Mutations in a nanobody against a SpoIIAA-like protein

The starting design is a 117-residue nanobody (VHH) modelled against a SpoIIAA-like protein from Micromonosporaceae, possibly one domain of a larger chain.

Target: MITKIGQEGNVLGYEVAGKLTEQEYHDLYRELRAVIAEYGSVSVLGRLPDDSLPGMGLSAIDDRLRFAREHLTDIDRAAVVGGNRVAEWVTRASDTMTPIELRHFHAGAEQQAWDWLRRARPV

Starting design: EVQLVESGGGLVQPGGSLRLSCVGSGRIFGYFIMGWYRQAPGQEPEFLARIFNDGTTDYADSVKGRFTISRDLAKSTVYLQMDYLKPEDTAVYYCNALLLVLLISAWGQGTQVTVSS

A model of the two together, with the target as the first chain:
């Protein structure tokens, strides 16, 4: 389930839990494309309340890969809000060669995540 | 478009070994968390192994010690070495690529592994 939890300019926040549907992905990418079109880039907050990776058993979706191919460099920053398991995954997924600045925040620091994302270079 | 192509499946006797390969196309291959899943008919896919961007790995308890995930970034390839195969390992094996930031994932078409005497 993907639920929008807020927006401030080109900063979009979502809560992600359990299994994800094709319609939820479609709606997410439509909104990300719209923000990129209006602002030139997007920054994203993902809240993972279950302290786990969302359902990875979903079928392959060409639209997901097309979005990454077209827009990976249009994403400035991504904040992942979650517990210690999420922190571990973010650390292991971090790479200095990735164009996106990725950072973990614990649930009690979610406001700090919003603040950090707002400091992304406005255009 | 990015595609994942699995190979190396087949028929093997119990106690045997197979090495599965997954070749990815696309210029962003090194940004994904790569993984292997398997699916028996009428069941949800079962997680087997994943390798993170920093090279560290996770395994399901059911295969720990028998299966080994590895990768060759220069060849855009991830491998699953499967040793001491059992009839219960019979399934279609899928490669998966996950970009954590946007939960973007892709699946290969699958390769059949059959363990039978």
């Amino acid at each position: 389930m993907i639920t929008k939890i807020g927006q401030e300019g080109n900063v979009l926040g979502y809560e992600v839990a359990g299994k994800l549907t094709e319609q939820e992905y479609h709606d997410l990418y439509r909104e990300l494309r719209a923000v990129i079109a209006e602002y030139g880039s997007v920054s994203v907050l993902g809240r993972l309340p279950d302290d786990s990776l969302p359902g990875m058993g979903l079928s392959a979706i060409d639209d997901r890969l097309r979005f990454a191919r077209e827009h990976l460099t249009d994403i400035d920053r991504a904040a992942v809000v979650g517990g210690n398991r999420v922190a571990e995954w973010v650390t292991r997924a971090s790479d200095t060669m990735t164009p996106i600045e990725l950072r973990h925040f614990h649930a009690g620091a979610e406001q700090q995540a919003w603040d950090w994302l707002r400091r992304a270079r406005p255009v | 478009e990015v595609q994942l192509v699995e190979s190396g499946g087949g028929l093997v006797q119990p106690g045997g070994s197979l090495r599965l390969s997954c070749v990815g196309s696309g210029r962003i291959f090194g940004y994904f968390i790569m993984g292997w899943y398997r699916q028996a008919p009428g069941q949800e896919p079962e997680f087997l192994a994943r390798i993170f961007n920093d090279g560290t790995t996770d395994y399901a308890d059911s295969v720990k010690g028998r299966f080994t995930i590895s990768r060759d970034l220069a060849k855009s390839t991830v491998y699953l070495q499967m040793d001491y195969l059992k009839p219960e390992d019979t399934a279609v094996y899928y490669c998966n690529a996950l970009l954590l930031v946007l939960l973007i994932s892709a699946w290969g078409q699958g390769t059949q592994v059959t363990v039978s005497s």

All structures and effects on binding are computed estimates, not measurements. Numbering is sequential along each chain, with no antibody scheme applied.

The binder's CDR3 sets a hydrophobic run, L100 to I104, among the target's helices and against its strand residues V16, V44 and A78. CDR2 gathers around target W89, R92 and A93, while Y31 of CDR1 rests on target L72, T98 and P99. Each variant mutates the best design so far, called the baseline, and is compared with it.

1. Against the starting design, D54N with A106L is predicted to give a better binder. In CDR2, N54 keeps the backbone hydrogen bond and packing with target R92 and adds contact with target D95, which plausibly tolerates a neutral amide better than another acid. In CDR3, L106 lies on target L65, as alanine did. This variant alone cannot divide the credit, and both mutations enter the baseline.

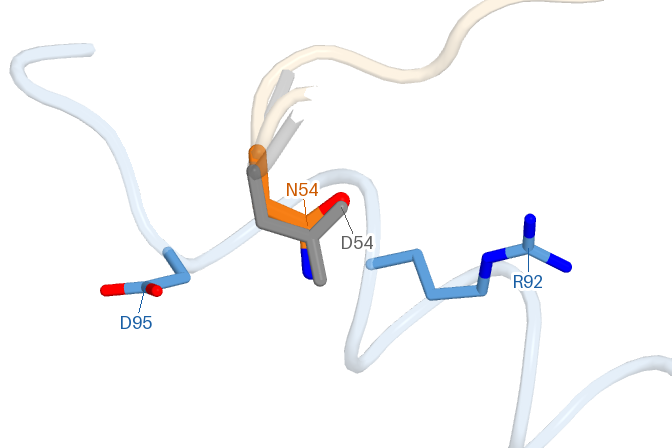
D54N beside target R92 and D95, with the old side chain gray, the new one orange and target residues blue. Throughout, dashed lines are the polar contacts of just the one model drawn; the text follows the consensus of the predictions, so the two can differ.

2. Upon N54D, the complex is predicted to form less readily. The restored CDR2 aspartate still holds target R92 but loses target D95, consistent with repulsion between acids. Since L106 is unchanged, this isolates a benefit of N54, which stays.

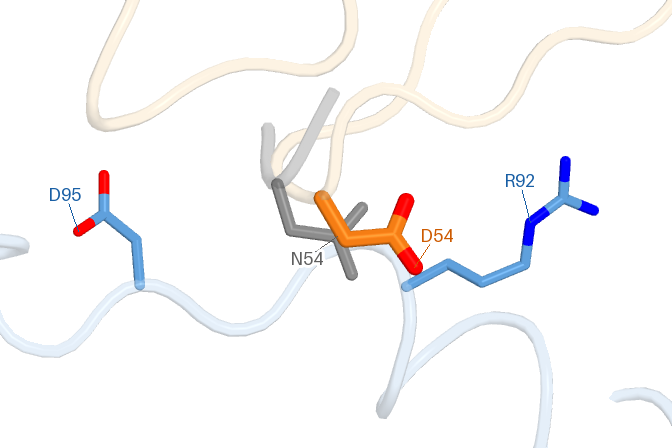
N54D with target R92 and D95.

3. Of the baseline and the N53S, S105E variant, the better predicted binder is the baseline. In CDR2, S53 gives up target T96 but hydrogen-bonds to the backbone of target R92 and A93. In CDR3, E105 stays on target M56 and adds a salt bridge to target R64. These extra polar contacts do not explain the decline, and neither mutation is kept.

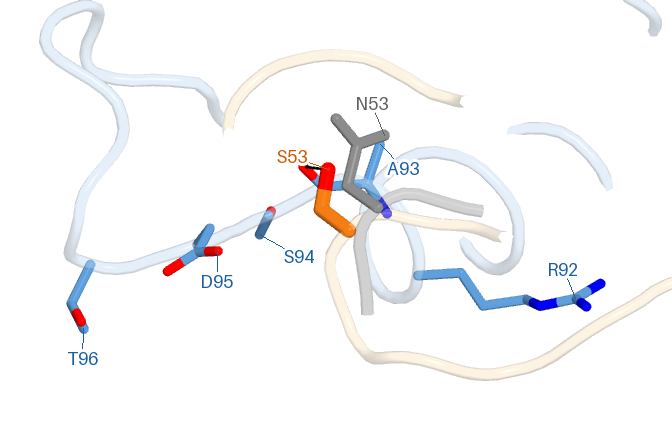
N53S with target R92, A93 and T96.

4. Under I28W, predicted affinity holds about steady. This CDR1 isoleucine only grazes target A68 and L72, whereas tryptophan packs against target L72 and T73. The position seems to accept bulk without profiting from it, so I28 remains.

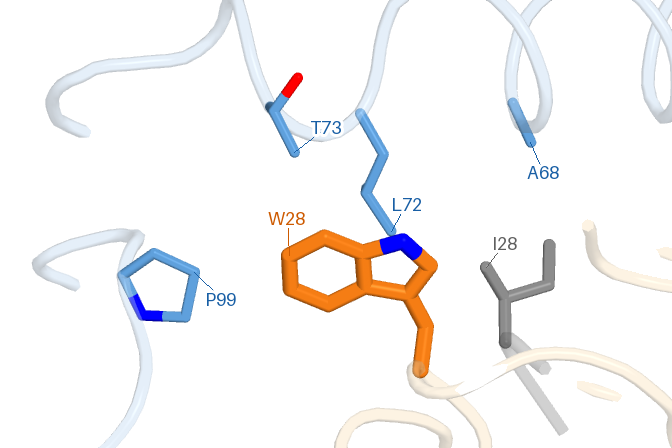
I28W with target A68, L72 and T73.

5. Against the baseline, Y31P with L99I is predicted to give a poorer binder. In CDR1, proline leaves the tyrosine's patch of target L72, T98 and P99 and meets target L102 instead. In CDR3, I99 firms up a marginal contact with target L72. Losing the aromatic ring is a plausible cost, though not isolated, and both mutations are dropped.

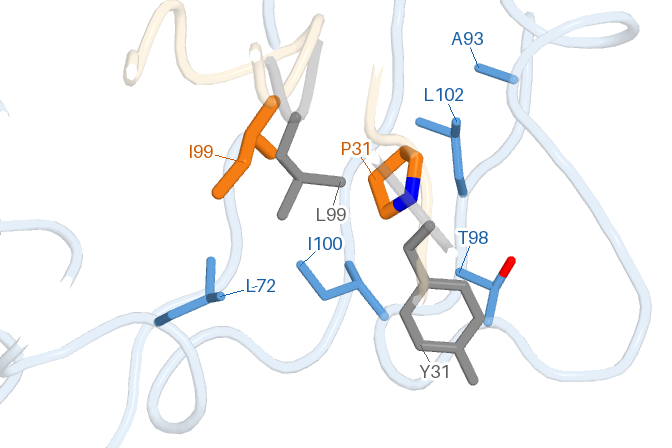
Y31P and L99I near target L72, T98 and L102, with the old binder laid onto the new pose.

6. Upon L99P, the complex is predicted to form much less readily. L99 only brushes target A68 and L72, yet with proline the binder has no reliable placement. Proline restricts the backbone and lacks an amide hydrogen, so it may disturb the shape of CDR3. L99 stays.

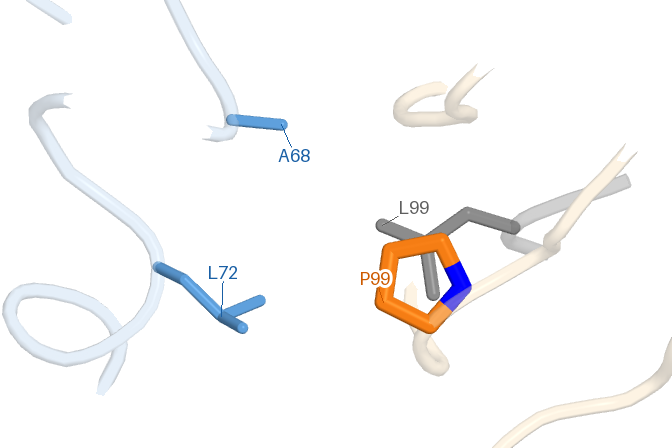
L99P near target A68 and L72.

7. Of the baseline and the L98I, L102E variant, the baseline is predicted to bind better. Both sites are in CDR3, and I98 keeps leucine's contact with target M56. Binder L102 packs among target F67, A68 and I75, with a backbone hydrogen bond to target Y29. Glutamate moves instead to target P54 and M56, bonding to the latter's backbone, probably because a charge suits the nonpolar pocket poorly. Neither mutation is retained.

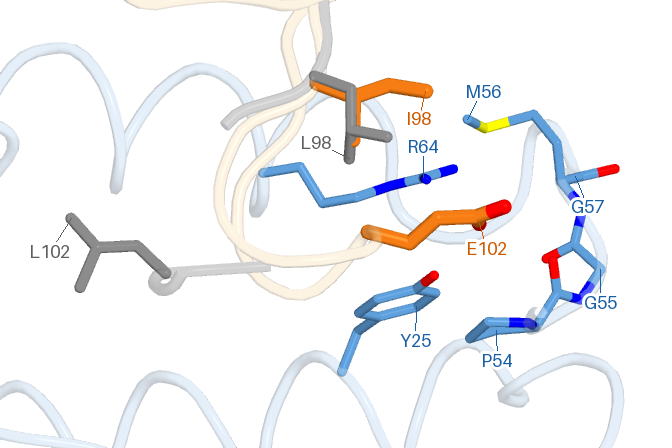
L102E and L98I near target P54, M56 and R64, with the old binder laid onto the new pose.

8. Under Y31V with L102F, predicted affinity goes down. In CDR1, valine keeps target L72 but loses T98 and P99. The binder shifts, and F102 of CDR3 leaves the leucine's pocket for target V16, G46 and P54, with a backbone hydrogen bond to target Y25. The pocket may select for shape as well as hydrophobicity, but either mutation could be responsible. The baseline stands.

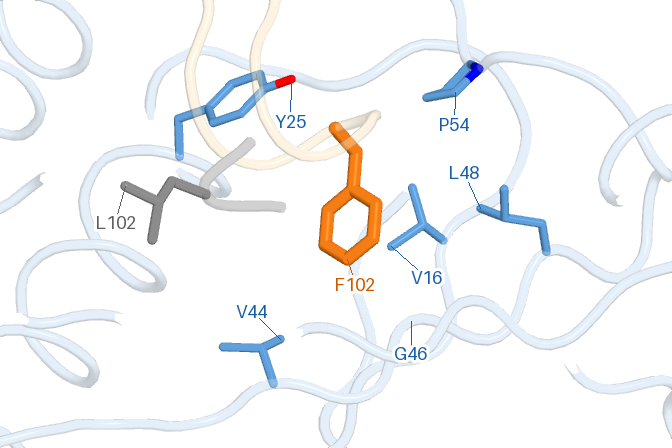
L102F with target V16, Y25, G46 and P54, the old binder laid onto the new pose.

9. Against the baseline, T56S with D58L is predicted to give a better binder. These CDR2 mutations remove, respectively, a hydrogen bond and a salt bridge to target R92, leaving only glancing contact. In CDR3, V101 gains target I75, and L102 gains packing on target Y29 and L72. Releasing the arginine may let CDR3 settle more closely. Both mutations are carried forward, their separate effects unknown.

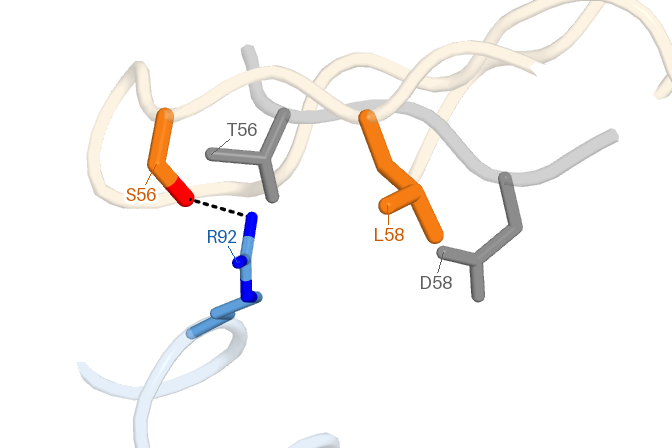
T56S and D58L with target R92.

10. Upon N54Q, the complex is predicted to form much less readily. The longer CDR2 amide bonds to the backbone of target S94, giving up the backbone hydrogen bond and packing with target R92. The new CDR3 packing on target I75 from V101, and on target Y29 from L102, also goes. Length evidently matters here as well as charge, and N54 stays.

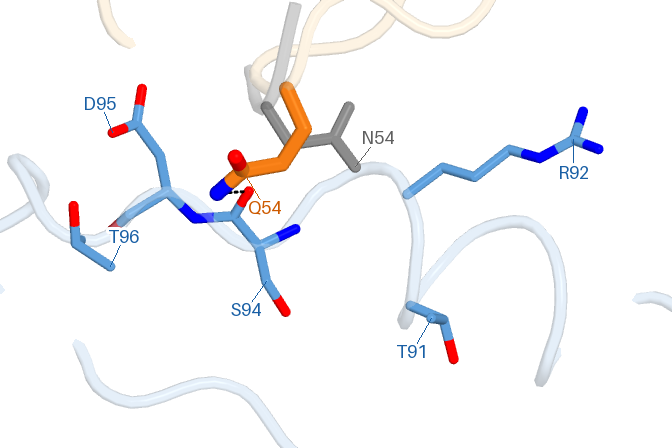
N54Q with target R92, S94 and D95.

11. Of the baseline and the R27S, L102R variant, the baseline is by far the better predicted binder. The variant has no dependable docking position. R27 of CDR1 has no persistent target contact, whereas L102 of CDR3 sits among target Y29, F67, A68, L72 and I75. A long, charged side chain in that pocket is the likelier cause, and both mutations are discarded.

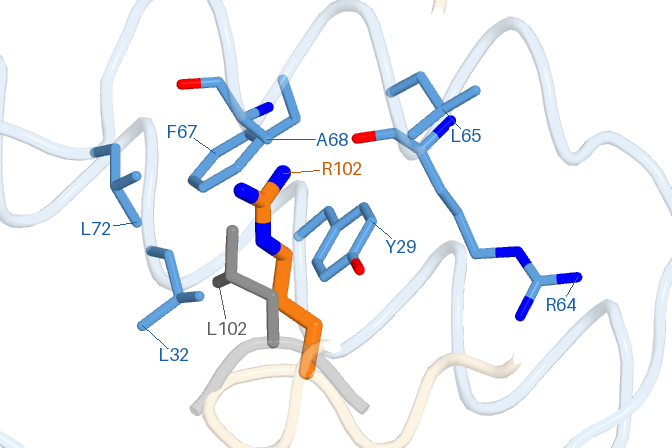
L102R near target Y29, F67, A68 and L72, with the variant laid onto the earlier design's pose.

12. Under I104V with S105N, predicted affinity falls sharply. In CDR3, the shorter V104 keeps target L65 but loses target R64, and N105 trades packing on target M56 for faint contacts around it. The binder moves, and its T57 loses a backbone hydrogen bond to target R92. This end of CDR3 may help position the whole nanobody. Neither mutation is kept.

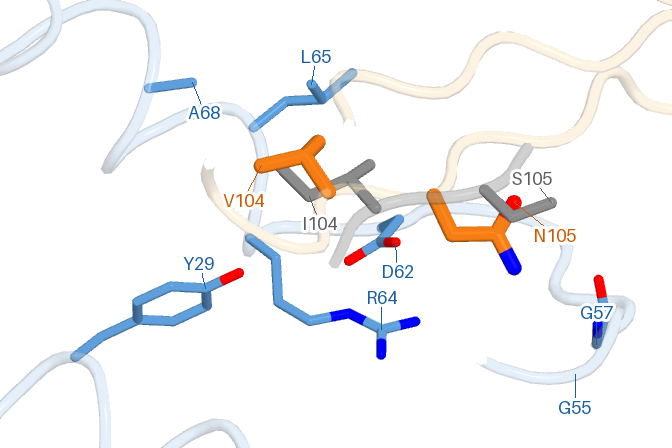
I104V and S105N with target G57, D62, R64 and L65.

13. Against the baseline, S105Q is predicted to give a poorer binder. This CDR3 glutamine lies on target M56, as serine does, but binder N54 lets go of target R92 and binder V101 of target I75. The local contact does not explain these distant losses. S105 remains.

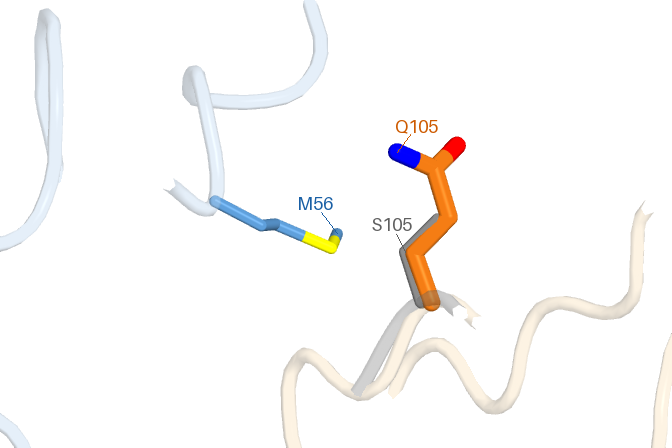
S105Q with target M56.

14. Upon G30R with Y31F, the complex is predicted to form more readily. In CDR1, R30 just reaches target M97, where glycine had no steady contact. F31 keeps target L72 and P99 and recovers T98, suggesting that the ring suffices without its hydroxyl. Neighbouring binder I28 and F32 gain target A68 and L65, although CDR3 sheds some packing. Both mutations join the baseline, with the credit undivided.

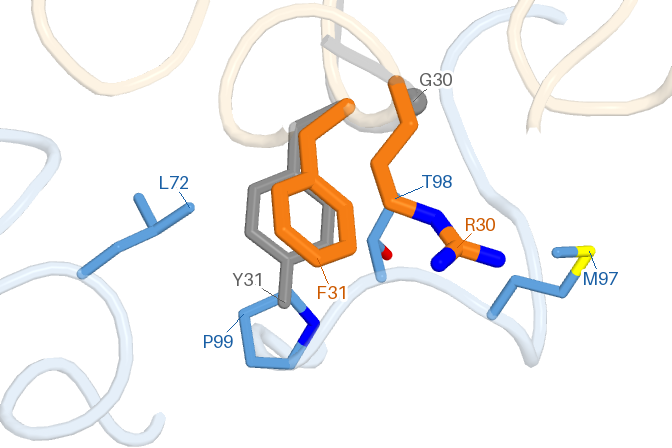
Y31F and G30R with target L72, M97, T98 and P99.

15. Of the baseline and the F29N, L98F variant, the baseline is predicted to bind far better. In CDR3, F98 adds target L53 to the existing contacts with target M56 and W89. In CDR1, N29 loses the phenylalanine's hold on target L65, and binder I28 and F32 also leave that helix. F29 may brace CDR1, although F98 could share the blame. Both mutations are dropped.

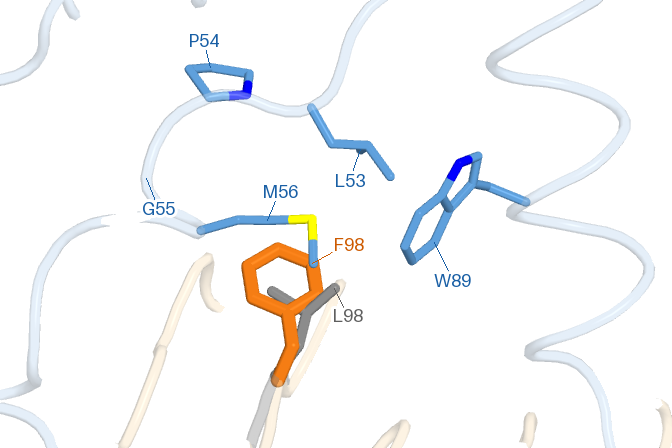
L98F with target L53, M56 and W89.

16. Under L100Q, predicted affinity falls sharply. This CDR3 side chain moves from target L53 to target W89 and A93. The binder shifts, its I33 losing both those residues and its R50 losing W89. A polar amide apparently cannot substitute for leucine in this hydrophobic cluster, so L100 stays.

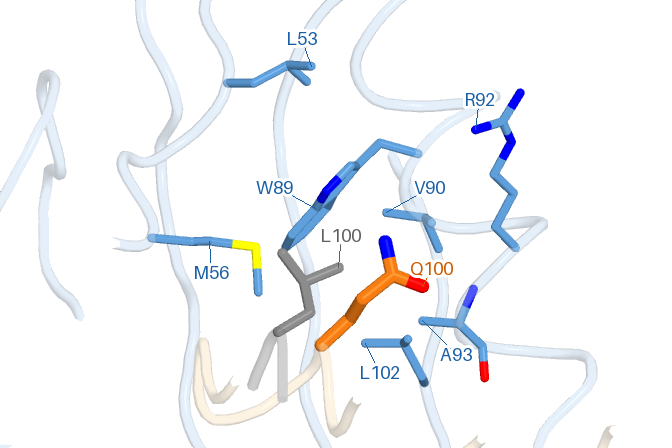
L100Q with target L53, W89 and A93.

17. Against the baseline, F31E with L98F is predicted to give a much poorer binder. In CDR1, glutamate retains target L72 but loses T98 and P99, a largely nonpolar patch that offers a charge little. In CDR3, F98 meets target M56 and W89, as leucine does. F98 now appears in two large declines, but never alone, so its role is unresolved. The baseline stands.

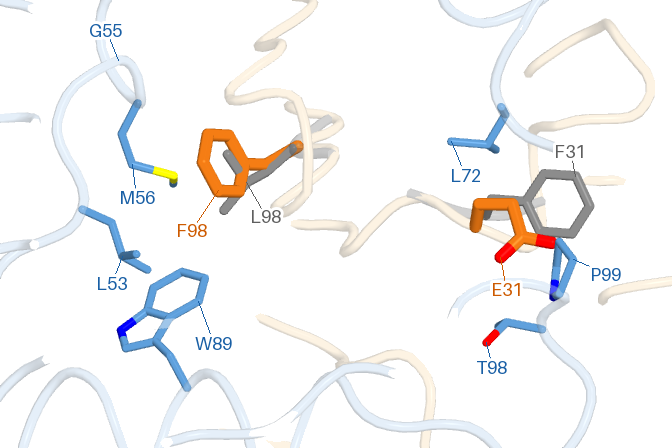
F31E and L98F with target M56, L72, W89, T98 and P99.

18. Upon N54Q with L100E, the complex is predicted to form much less readily, and no trustworthy arrangement emerges. N54Q disrupts the CDR2 contact with target R92 even alone, and L100E puts a charge where the CDR3 leucine meets target L53. Both probably contribute, and neither is kept.

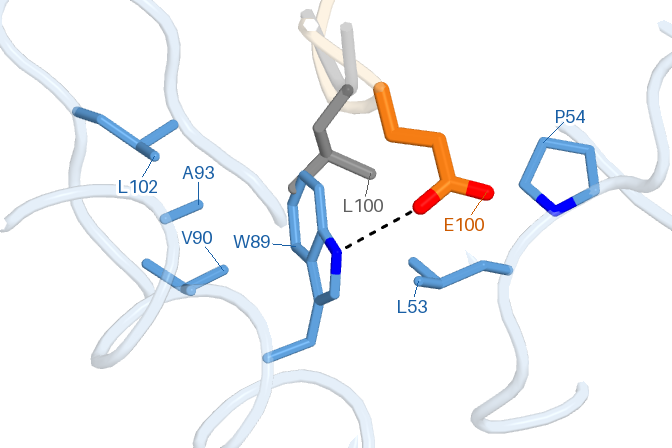
L100E near target L53, W89 and A93.

19. Of the baseline and the S105K variant, the better predicted binder is the variant. This CDR3 lysine stays on target M56, and framework S25 gains a backbone hydrogen bond to target R69. Glutamine also reaches M56 yet is predicted to bind less well than serine, so the positive charge may matter. No salt bridge appears, however, and the contacts leave the gain largely unexplained. K105 is adopted.

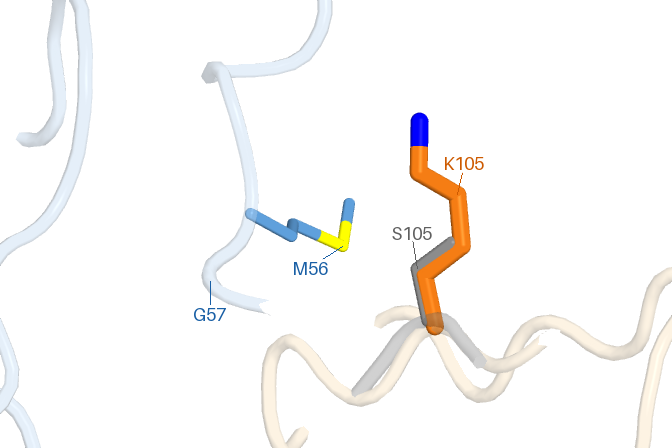
S105K with target M56 and G57.

The best design overall is variant 19, carrying G30R, Y31F, D54N, T56S, D58L, S105K and A106L. It is predicted to bind far better than the starting design, with a confidently modelled interface.

Final design: EVQLVESGGGLVQPGGSLRLSCVGSGRIFRFFIMGWYRQAPGQEPEFLARIFNNGSTLYADSVKGRFTISRDLAKSTVYLQMDYLKPEDTAVYYCNALLLVLLIKLWGQGTQVTVSS

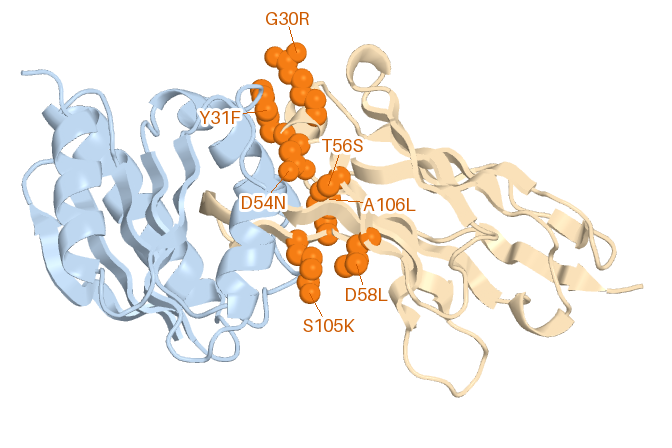
The whole final complex, with the target pale blue, the binder pale orange and side chains that differ from the start as orange spheres.

The predictions favor a hydrophobic CDR3 as the core of the interface. Binder L100 meets target L53, and binder L102 fills the pocket at target F67, A68 and I75. Binder V101, L103 and I104 complete the run, though V101 and L103 are not varied here. Position 105, beside target M56, does best with lysine. CDR1 is favored with aromatic rings at 29, on target L65, and at 31, on target L72, T98 and P99. In CDR2, position 54 prefers the short, neutral asparagine beside target R92, while the polar side-chain bonds from 56 and 58 to that arginine appear dispensable.

The predictions argue against proline at binder position 99, polar or charged residues at 100, acid or extra length at 54, and glutamine at 105. On evidence from paired mutations only, they also disfavor charge or an aromatic ring at 102, phenylalanine at 98, a shorter side chain at 104, and loss of the rings at 29 and 31. Added hydrogen bonds and salt bridges do not by themselves signal better predicted binding to this target.